# Side-chain swaps in a nanobody against the opus reverse transcriptase domain

The surface that this nanobody comes to cover is a patch of helices, strands and adjoining loops, where aromatic and aliphatic side chains lie among charged ones. It belongs to the reverse transcriptase domain of the retrovirus-related Pol polyprotein from the Drosophila melanogaster transposon opus.

Target sequence: LQDGIIRPSNSPYNSPIWIVPKKPKPNGEKQYRMVVDFKRLNTVTIPDTYPIPDINATLASLGNAKYFTTLDLTSGFHQIHMKESDIPKTAFSTLNGKYEFLRLPFGLKNAPAIFQRMIDDILREHIGKVCYVYIDDIIVFSEDYDTHWKNLRLVLASLSKANLQVNLEKSHFLDTQVEFLGYIV

Starting nanobody sequence: EVQLVESGGGVVQPGGSLRLSCAASGSLSSLDVLYWYRQAAGIERELIATILRNDTTLYVDSVKGRFTISRDNSENTMYLQMNSLRAEDTGLYYCAAKRVSGGEKYLYWGQGTLVTVSS

This is the structural model for those sequences.
């Protein structure tokens, strides 16, 4: 309900939920998150075949870059509004009532492709030149220091114009070596 | 070598405001990334706000909308305006800076200034 991600639902659709533990906070407080199981919905969803980049080809394309910034998009999928006709399909039940998603939830078959398409459109003029995008992970790369600041400005401006938020905790600015998609570059 | 010195910490009631300052011994404009961190007792230091060389600001969710990072290069000072303070904001607040020179990264830390939010 908070943040406009979900709303109360009277939809005929229903997906079950699970409660899973998260990494504890630094103060030792245990954390949990709700996970909606969309297995049934996914079996009737037409697959979206939008290409998601090959990791190895992306890493090879970084070339002679010497400066890197990695950006993580905050709650990446939840920054995308659900198509109005699809919202009732995401209905799920809790002990406290039935709800449906206003924003793109995790676990939908097409969510990665939808997100990739949106980010590719926002960053179209920059991808391959100053950055690469893998779903909600963006790497900005440059051969020299001054160019890096120019490239980073272009990418951040495009994201800001689209109202996409960067996760400060998971982003790394102006490094000469970074881990991207599990690889060190 | 850059030295960073924090000031402005103190005791404040919940809902109150404080402004922290971080004075740099050298030119603040030569630093690439500036940070505020905080550390509650027994907990690891956590990053809470960043201001980039181009004045782009970024915050963690727990302080977004309540804290504002800024800088004044003419005074060589970075600031953290803290509003609507809560008990969980209590801790030691550090400023930090990153500079990249000659392909190497340098990270500088202040000594910290204590903020206590008491009911």
């Amino acid at each position: 309900l908070q943040d406009g991600i979900i709303r109360p639902s009277n939809s005929p659709y229903n997906s079950p939920i699970w409660i899973v533990p998260k990494k504890p906070k630094p103060n030792g407080e245990k954390q949990y998150r709700m996970v909606v199981d969309f297995k049934r919905l996914n079996t009737v969803t037409i697959p979206d075949t939008y290409p998601i980049p090959d990791i190895n080809a992306t890493l090879a394309s970084l070339g002679n870059a010497k400066y890197f910034t990695t950006l993580d998009l905050t709650s990446g999928f939840h920054q995308i509004h659900m198509k109005e006709s699809d919202i009732p399909k995401t209905a799920f039940s809790t002990l406290n009532g039935k709800y449906e998603f206003l924003r793109l939830p995790f676990g939908l078959k097409n969510a990665p492709a939808i997100f990739q398409r949106m980010i590719d459109d926002i960053l179209r003029e920059h991808i391959g030149k100053v950055c690469y995008v893998y779903i909600d992970d963006i790497i900005v790369f440059s051969e020299d220091y001054d160019t890096h600041w120019k490239n980073l400005r272009l990418v951040l401006a495009s994201l800001s114009k689209a109202n996409l938020q960067v996760n400060l905790e998971k982003s790394h600015f102006l490094d000469t070596q970074v881990e991207f998609l599990g690889y060190i570059v | 070598e850059v030295q960073l010195v924090e000031s402005g910490g103190g005791v404040v009631q919940p809902g109150g405001s404080l402004r922290l300052s971080c004075a740099a011994s050298g030119s603040l404009s030569s630093l690439d990334v500036l940070y505020w961190y905080r550390q509650a007792a027994g907990i690891e230091r956590e990053l809470i706000a960043t201001i980039l060389r181009n004045d782009t600001t970024l915050y963690v969710d727990s302080v977004k909308g309540r804290f504002t990072i800024s800088r004044d290069n003419s005074e060589n000072t970075m600031y953290l305006q803290m509003n609507s303070l809560r008990a969980e904001d209590t801790g030691l607040y550090y400023c930090a800076a990153k500079r990249v020179s000659g392909g190497e990264k340098y990270l500088y830390w202040g000594q910290g200034t204590l903020v206590t939010v008491s009911s």

All structures and outcomes here come from computation, and none has been measured experimentally. Residues are numbered sequentially along each chain, without an antibody numbering scheme. Each trial alters the working design, the best nanobody so far, and is compared with it.

## R53W

R53, in the binder's CDR2, has no assignable contacts, because the starting design cannot be placed reliably on the target. The swap R53W weakens predicted affinity. The variant's placement is also uncertain, so contacts cannot explain the result, and R53 stays.

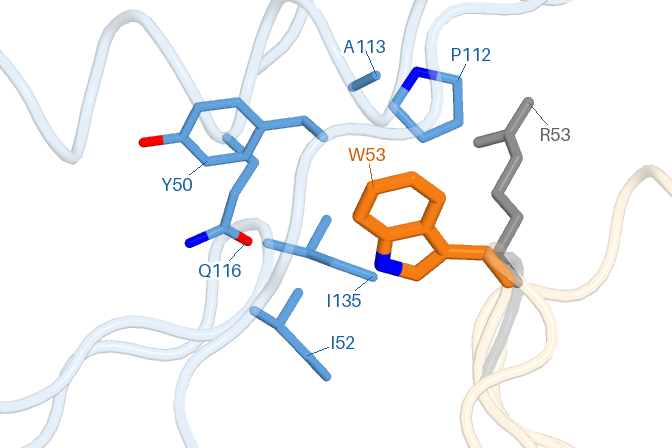
R53W, with the old binder laid onto the new pose, shows the old side chain in gray, the new in orange, and target residues Y50, I52, P112, A113, Q116 and I135 in blue. In every panel, a dashed line is a polar contact in that particular model; a bond that most other predictions lack is treated as absent in the text.

## S101R

S101R replaces a small CDR3 residue, likewise without known partners, with a long cationic one. The swap seems to help predicted binding and is carried forward. The nanobody now adopts a definite pose, but R101 makes no persistent contact in it, leaving the cause unclear.

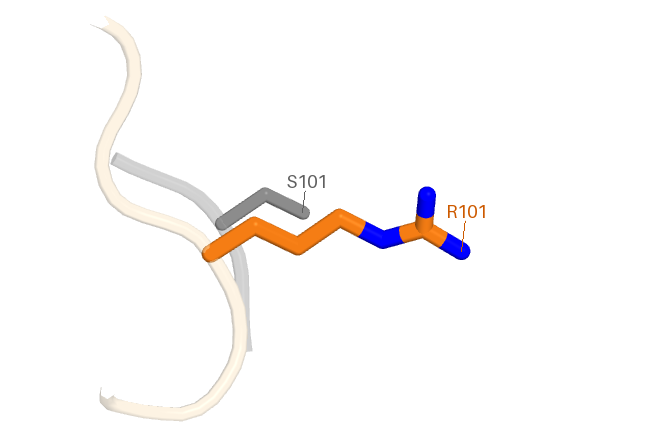
S101R is shown with no target residue near enough to draw.

## D32L and Y59M

In CDR1, D32 hydrogen-bonds to the target's Y145 and lies against both that ring and L174. In CDR2, Y59 grazes the target's L168. Predicted binding after D32L and Y59M deteriorates sharply, and both are discarded. The variant has no dependable pose. Leucine cannot supply the aspartate's hydrogen bond, a plausible cause, although Y59M may contribute.

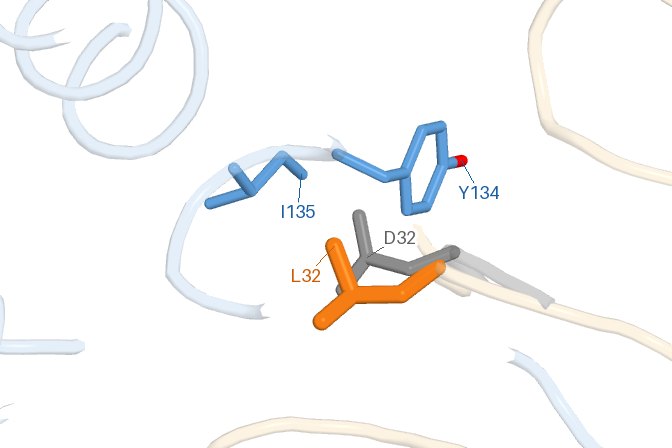
D32L appears with target residues Y134 and I135, the old binder laid onto the new pose.

## V33I and T56L

V33 in CDR1 brushes the target's F173 and L174, while T56 in CDR2 just reaches the target's L156. Under V33I and T56L, modelled binding is probably worse, and neither is kept. I33 settles against F173, but L56 still only skims L156. The binder's R53 gains a salt bridge to target D146, while its I43 and V60 lose contact with target N27 and E169. These mixed changes offer no clear explanation.

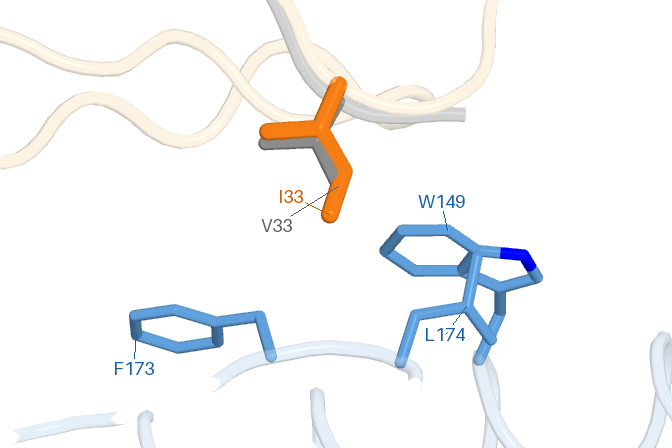
V33I is shown with target residues W149, F173 and L174.

## S30I and N54P

S30 in CDR1 has no lasting partner, and N54 in CDR2 rests on the target's W149. Together, S30I and N54P leave predicted affinity about as it is, and the working design stands. I30 also finds no partner, while P54 lies against target R153. A hydrogen bond gained between binder K98 and the backbone of target L174 may offset losses elsewhere, including the bond from binder K64 to target Q165.

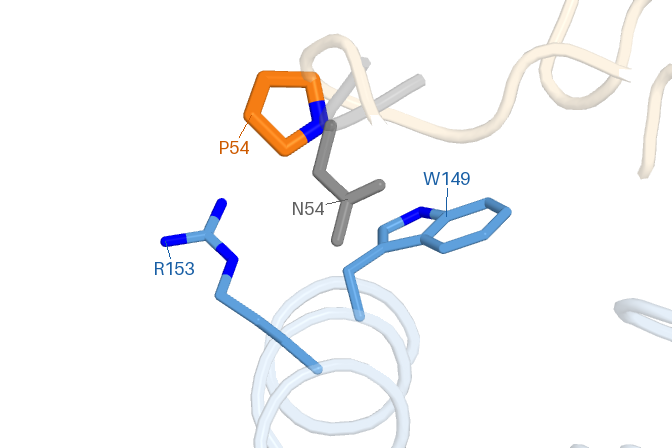
N54P is shown with target residues W149 and R153.

## G103R

G103, in CDR3, makes glancing contact with the target's T176. G103R seems not to matter for predicted binding and is not retained. The arginine only brushes target Y67 and T176, although the backbone of binder G102 gains a hydrogen bond to Y67. The position probably lies at the rim, where a long side chain buries little surface.

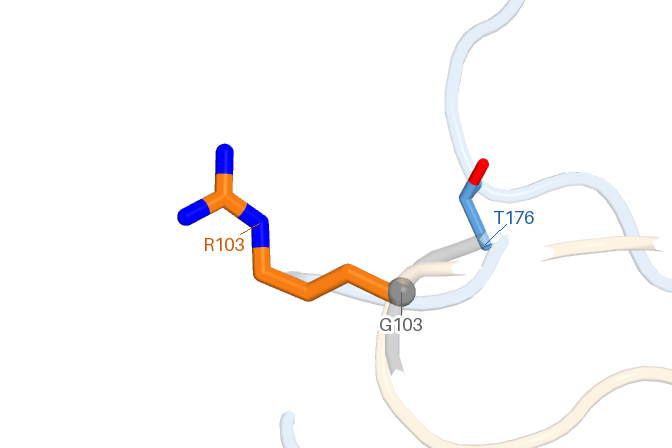
G103R is shown with target residue T176.

## S30I and R53G

S30I returns, now paired with R53G. Whereas S30 has no stable contact, R53 hydrogen-bonds to the target's Y145 and lies across Y145 and W149. Computed binding after these swaps improves, and both enter the working design.

I30 remains unengaged, and G53 scarcely meets the two rings. However, binder N54 now hydrogen-bonds to the backbone of target W149 and, through its own backbone, to target R153, while binder R101 comes to rest on Y145. Removing the bulky side chain may let CDR2 sit closer to the helix, although R53G is not tested alone.

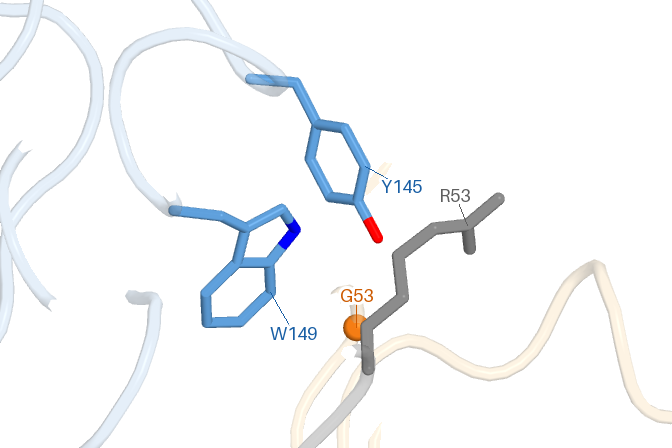
R53G is shown with target residues Y145 and W149.

## G53K and T56L

G53 lightly contacts the target's Y145 and W149, and T56 now hydrogen-bonds to the target's R153. Under G53K and T56L, predicted binding is worse, so the pair is dropped. K53 recovers the contacts that arginine made, and L56 leans on target L156, but binder N54 loses its hold on W149. A long residue at position 53 may cost its neighbour more than it gains for itself, though the lost threonine hydrogen bond could also matter.

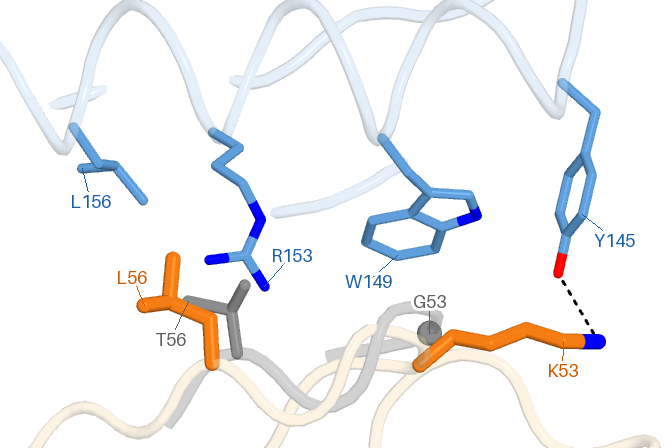
G53K and T56L are shown with target residues Y145, W149, R153 and L156.

## T56L and K105R

T56L again removes the hydroxyl of a residue bonded to target R153, while K105R alters a CDR3 residue that forms a salt bridge with target D175. The pair improves predicted affinity and is carried forward.

L56 nestles against target L152 and R153, and R105 preserves the bridge. Binder D55 gains a salt bridge to R153, and the backbone of binder L47 bonds to target E169, although binder N54 lets go of target W149. Nonpolar contact beside a new charge pair may suit this helix, and arginine can engage a carboxylate with a broader charged group than lysine. Neither swap can take sole credit, particularly as T56L also appears in less successful pairs.

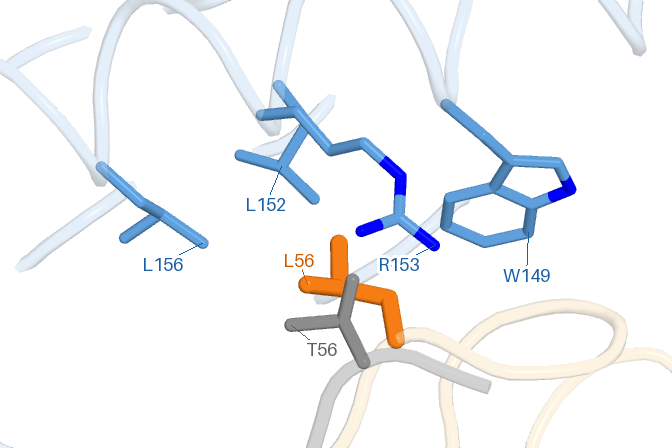
T56L is shown with target residues W149, L152, R153 and L156.

## V33L and G53E

V33 sits at the edge of contact with target W149, F173 and L174, as G53 does with target Y145 and W149. V33L with G53E seems to hurt predicted binding greatly, and both are rejected. L33 presses on F173 and L174, and E53 on W149, yet binder D55 loses its bridge to target R153 and binder L47 its bond to target E169. The added bulk may shift the nanobody away from these partners.

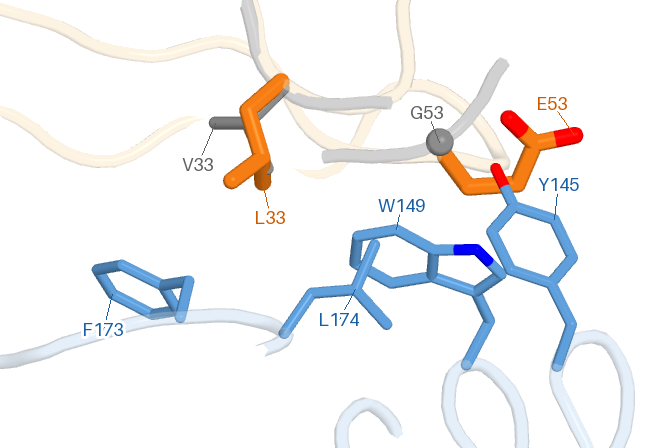
V33L and G53E are shown with target residues Y145, W149, F173 and L174.

## D32Y and R105H

D32 holds its hydrogen bond to target Y145 and its contact with target L174, while R105 pairs with target D175. Modelled binding after D32Y and R105H deteriorates markedly, and the working design is unchanged. Y32 still lies against Y145 and L174 but lacks the hydrogen bond, and H105, probably uncharged, offers D175 a hydrogen bond in place of a salt bridge. Either polar loss could account for the decline.

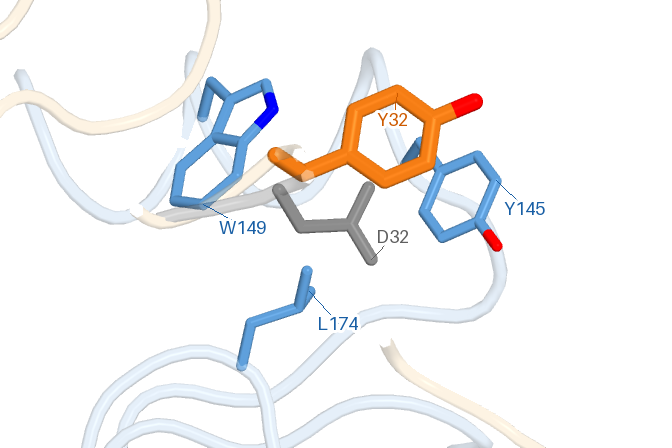
D32Y is shown with target residues Y145, W149 and L174.

## G53W and L58Y

G53 skirts the target's Y145 and W149, while L58, also in CDR2, fits among target L156, L168 and F173. Under G53W and L58Y, predicted binding is far worse, and neither is kept. No reliable pose remains to explain why. Tryptophan may crowd the helix, or tyrosine may be too large and polar for the hydrophobic patch.

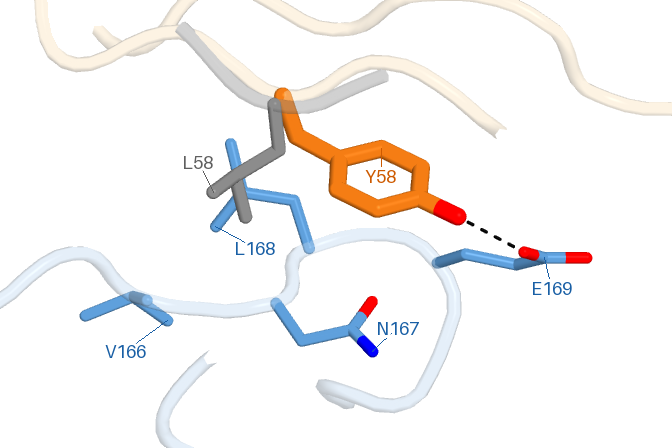
L58Y appears with target residues V166, N167, L168 and E169, the old binder laid onto the new pose.

## V33M and L56Q

V33 makes only light contact with target W149, F173 and L174, whereas L56 rests on target L152 and R153. The combination of V33M and L56Q weakens predicted affinity and is set aside. M33 lies against W149 and F173, but Q56 merely grazes target R153 and L156, and the binder's D55 salt bridge disappears. Glutamine probably replaces leucine's nonpolar surface poorly, though a larger residue 33 may also disturb the fit.

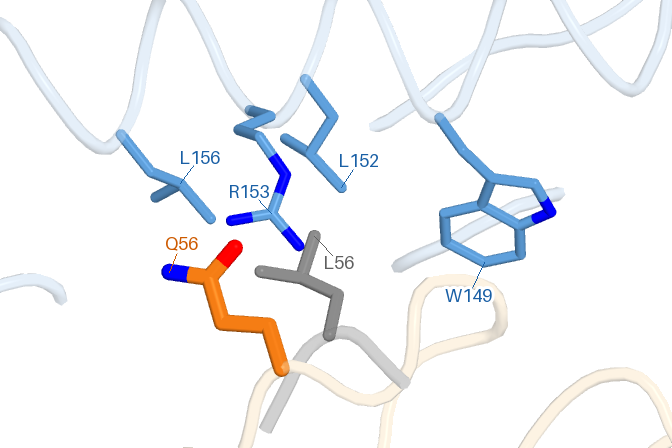
L56Q is shown with target residues W149, L152, R153 and L156.

## D55Q and Y59N

In CDR2, D55 pairs with the target's R153, and Y59 brushes the target's L168. D55Q with Y59N seems to hurt computed binding severely, and both are discarded. N59 keeps the faint contact, but Q55 has no steady partner, binder L56 leaves target L152 and R153, and binder L58 leaves target L156. Removing the charge plausibly loosens this stretch of CDR2, although a structural role for Y59 cannot be excluded.

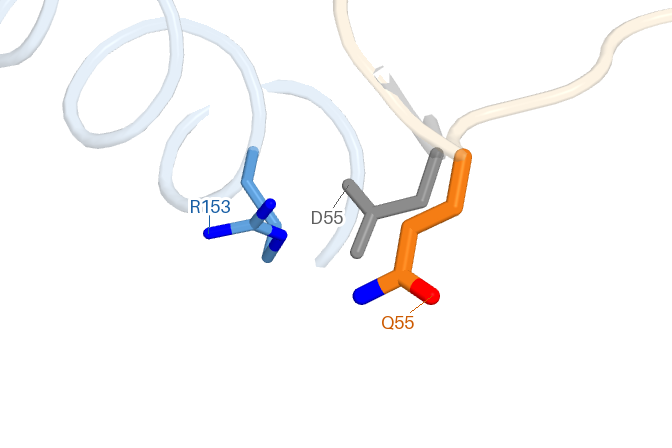
D55Q is shown with target residue R153.

## S30I, R53G, T56L, S101R and K105R together

The best design overall carries these five swaps. Its predicted binding is far better than that of the starting nanobody, and its interface is modelled with moderate confidence.

Final nanobody sequence: EVQLVESGGGVVQPGGSLRLSCAASGSLSILDVLYWYRQAAGIERELIATILGNDLTLYVDSVKGRFTISRDNSENTMYLQMNSLRAEDTGLYYCAAKRVRGGERYLYWGQGTLVTVSS

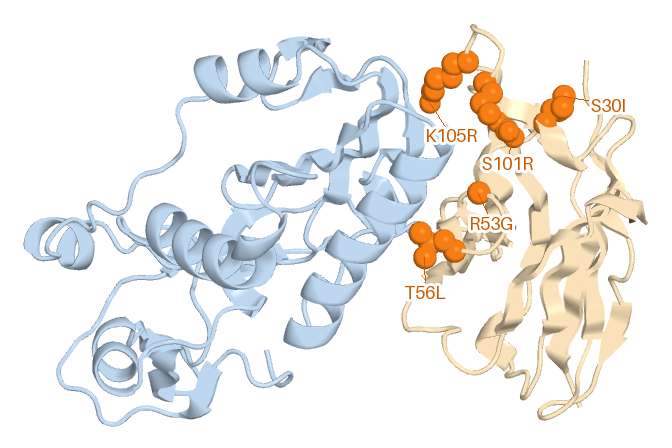
The whole final complex shows the target in pale blue and the binder in pale orange, with side chains that differ from the start as orange spheres.

The predictions favor an aliphatic centre on the binder. Its L52 meets target W149 and F173, its L56 meets target L152 and R153, and its L58 meets target L156, L168 and F173. Binder L47 and V100 extend this surface over target L168 and L174, respectively.

Around that centre they favor matched polar partners: aspartates at binder positions 32 and 55 for target Y145 and R153, and cationic residues at 98 and 105 for target D175. Binder D61 adds a hydrogen bond to target Q165, and binder R101 rests on Y145.

Since most swaps come in pairs, preferences at single positions remain inferences. With that caution, the predictions favor glycine at binder position 53 and valine at 33, and disfavor added bulk at either, glutamine at 56, tyrosine at 58, and loss of charge at 32, 55 or 105.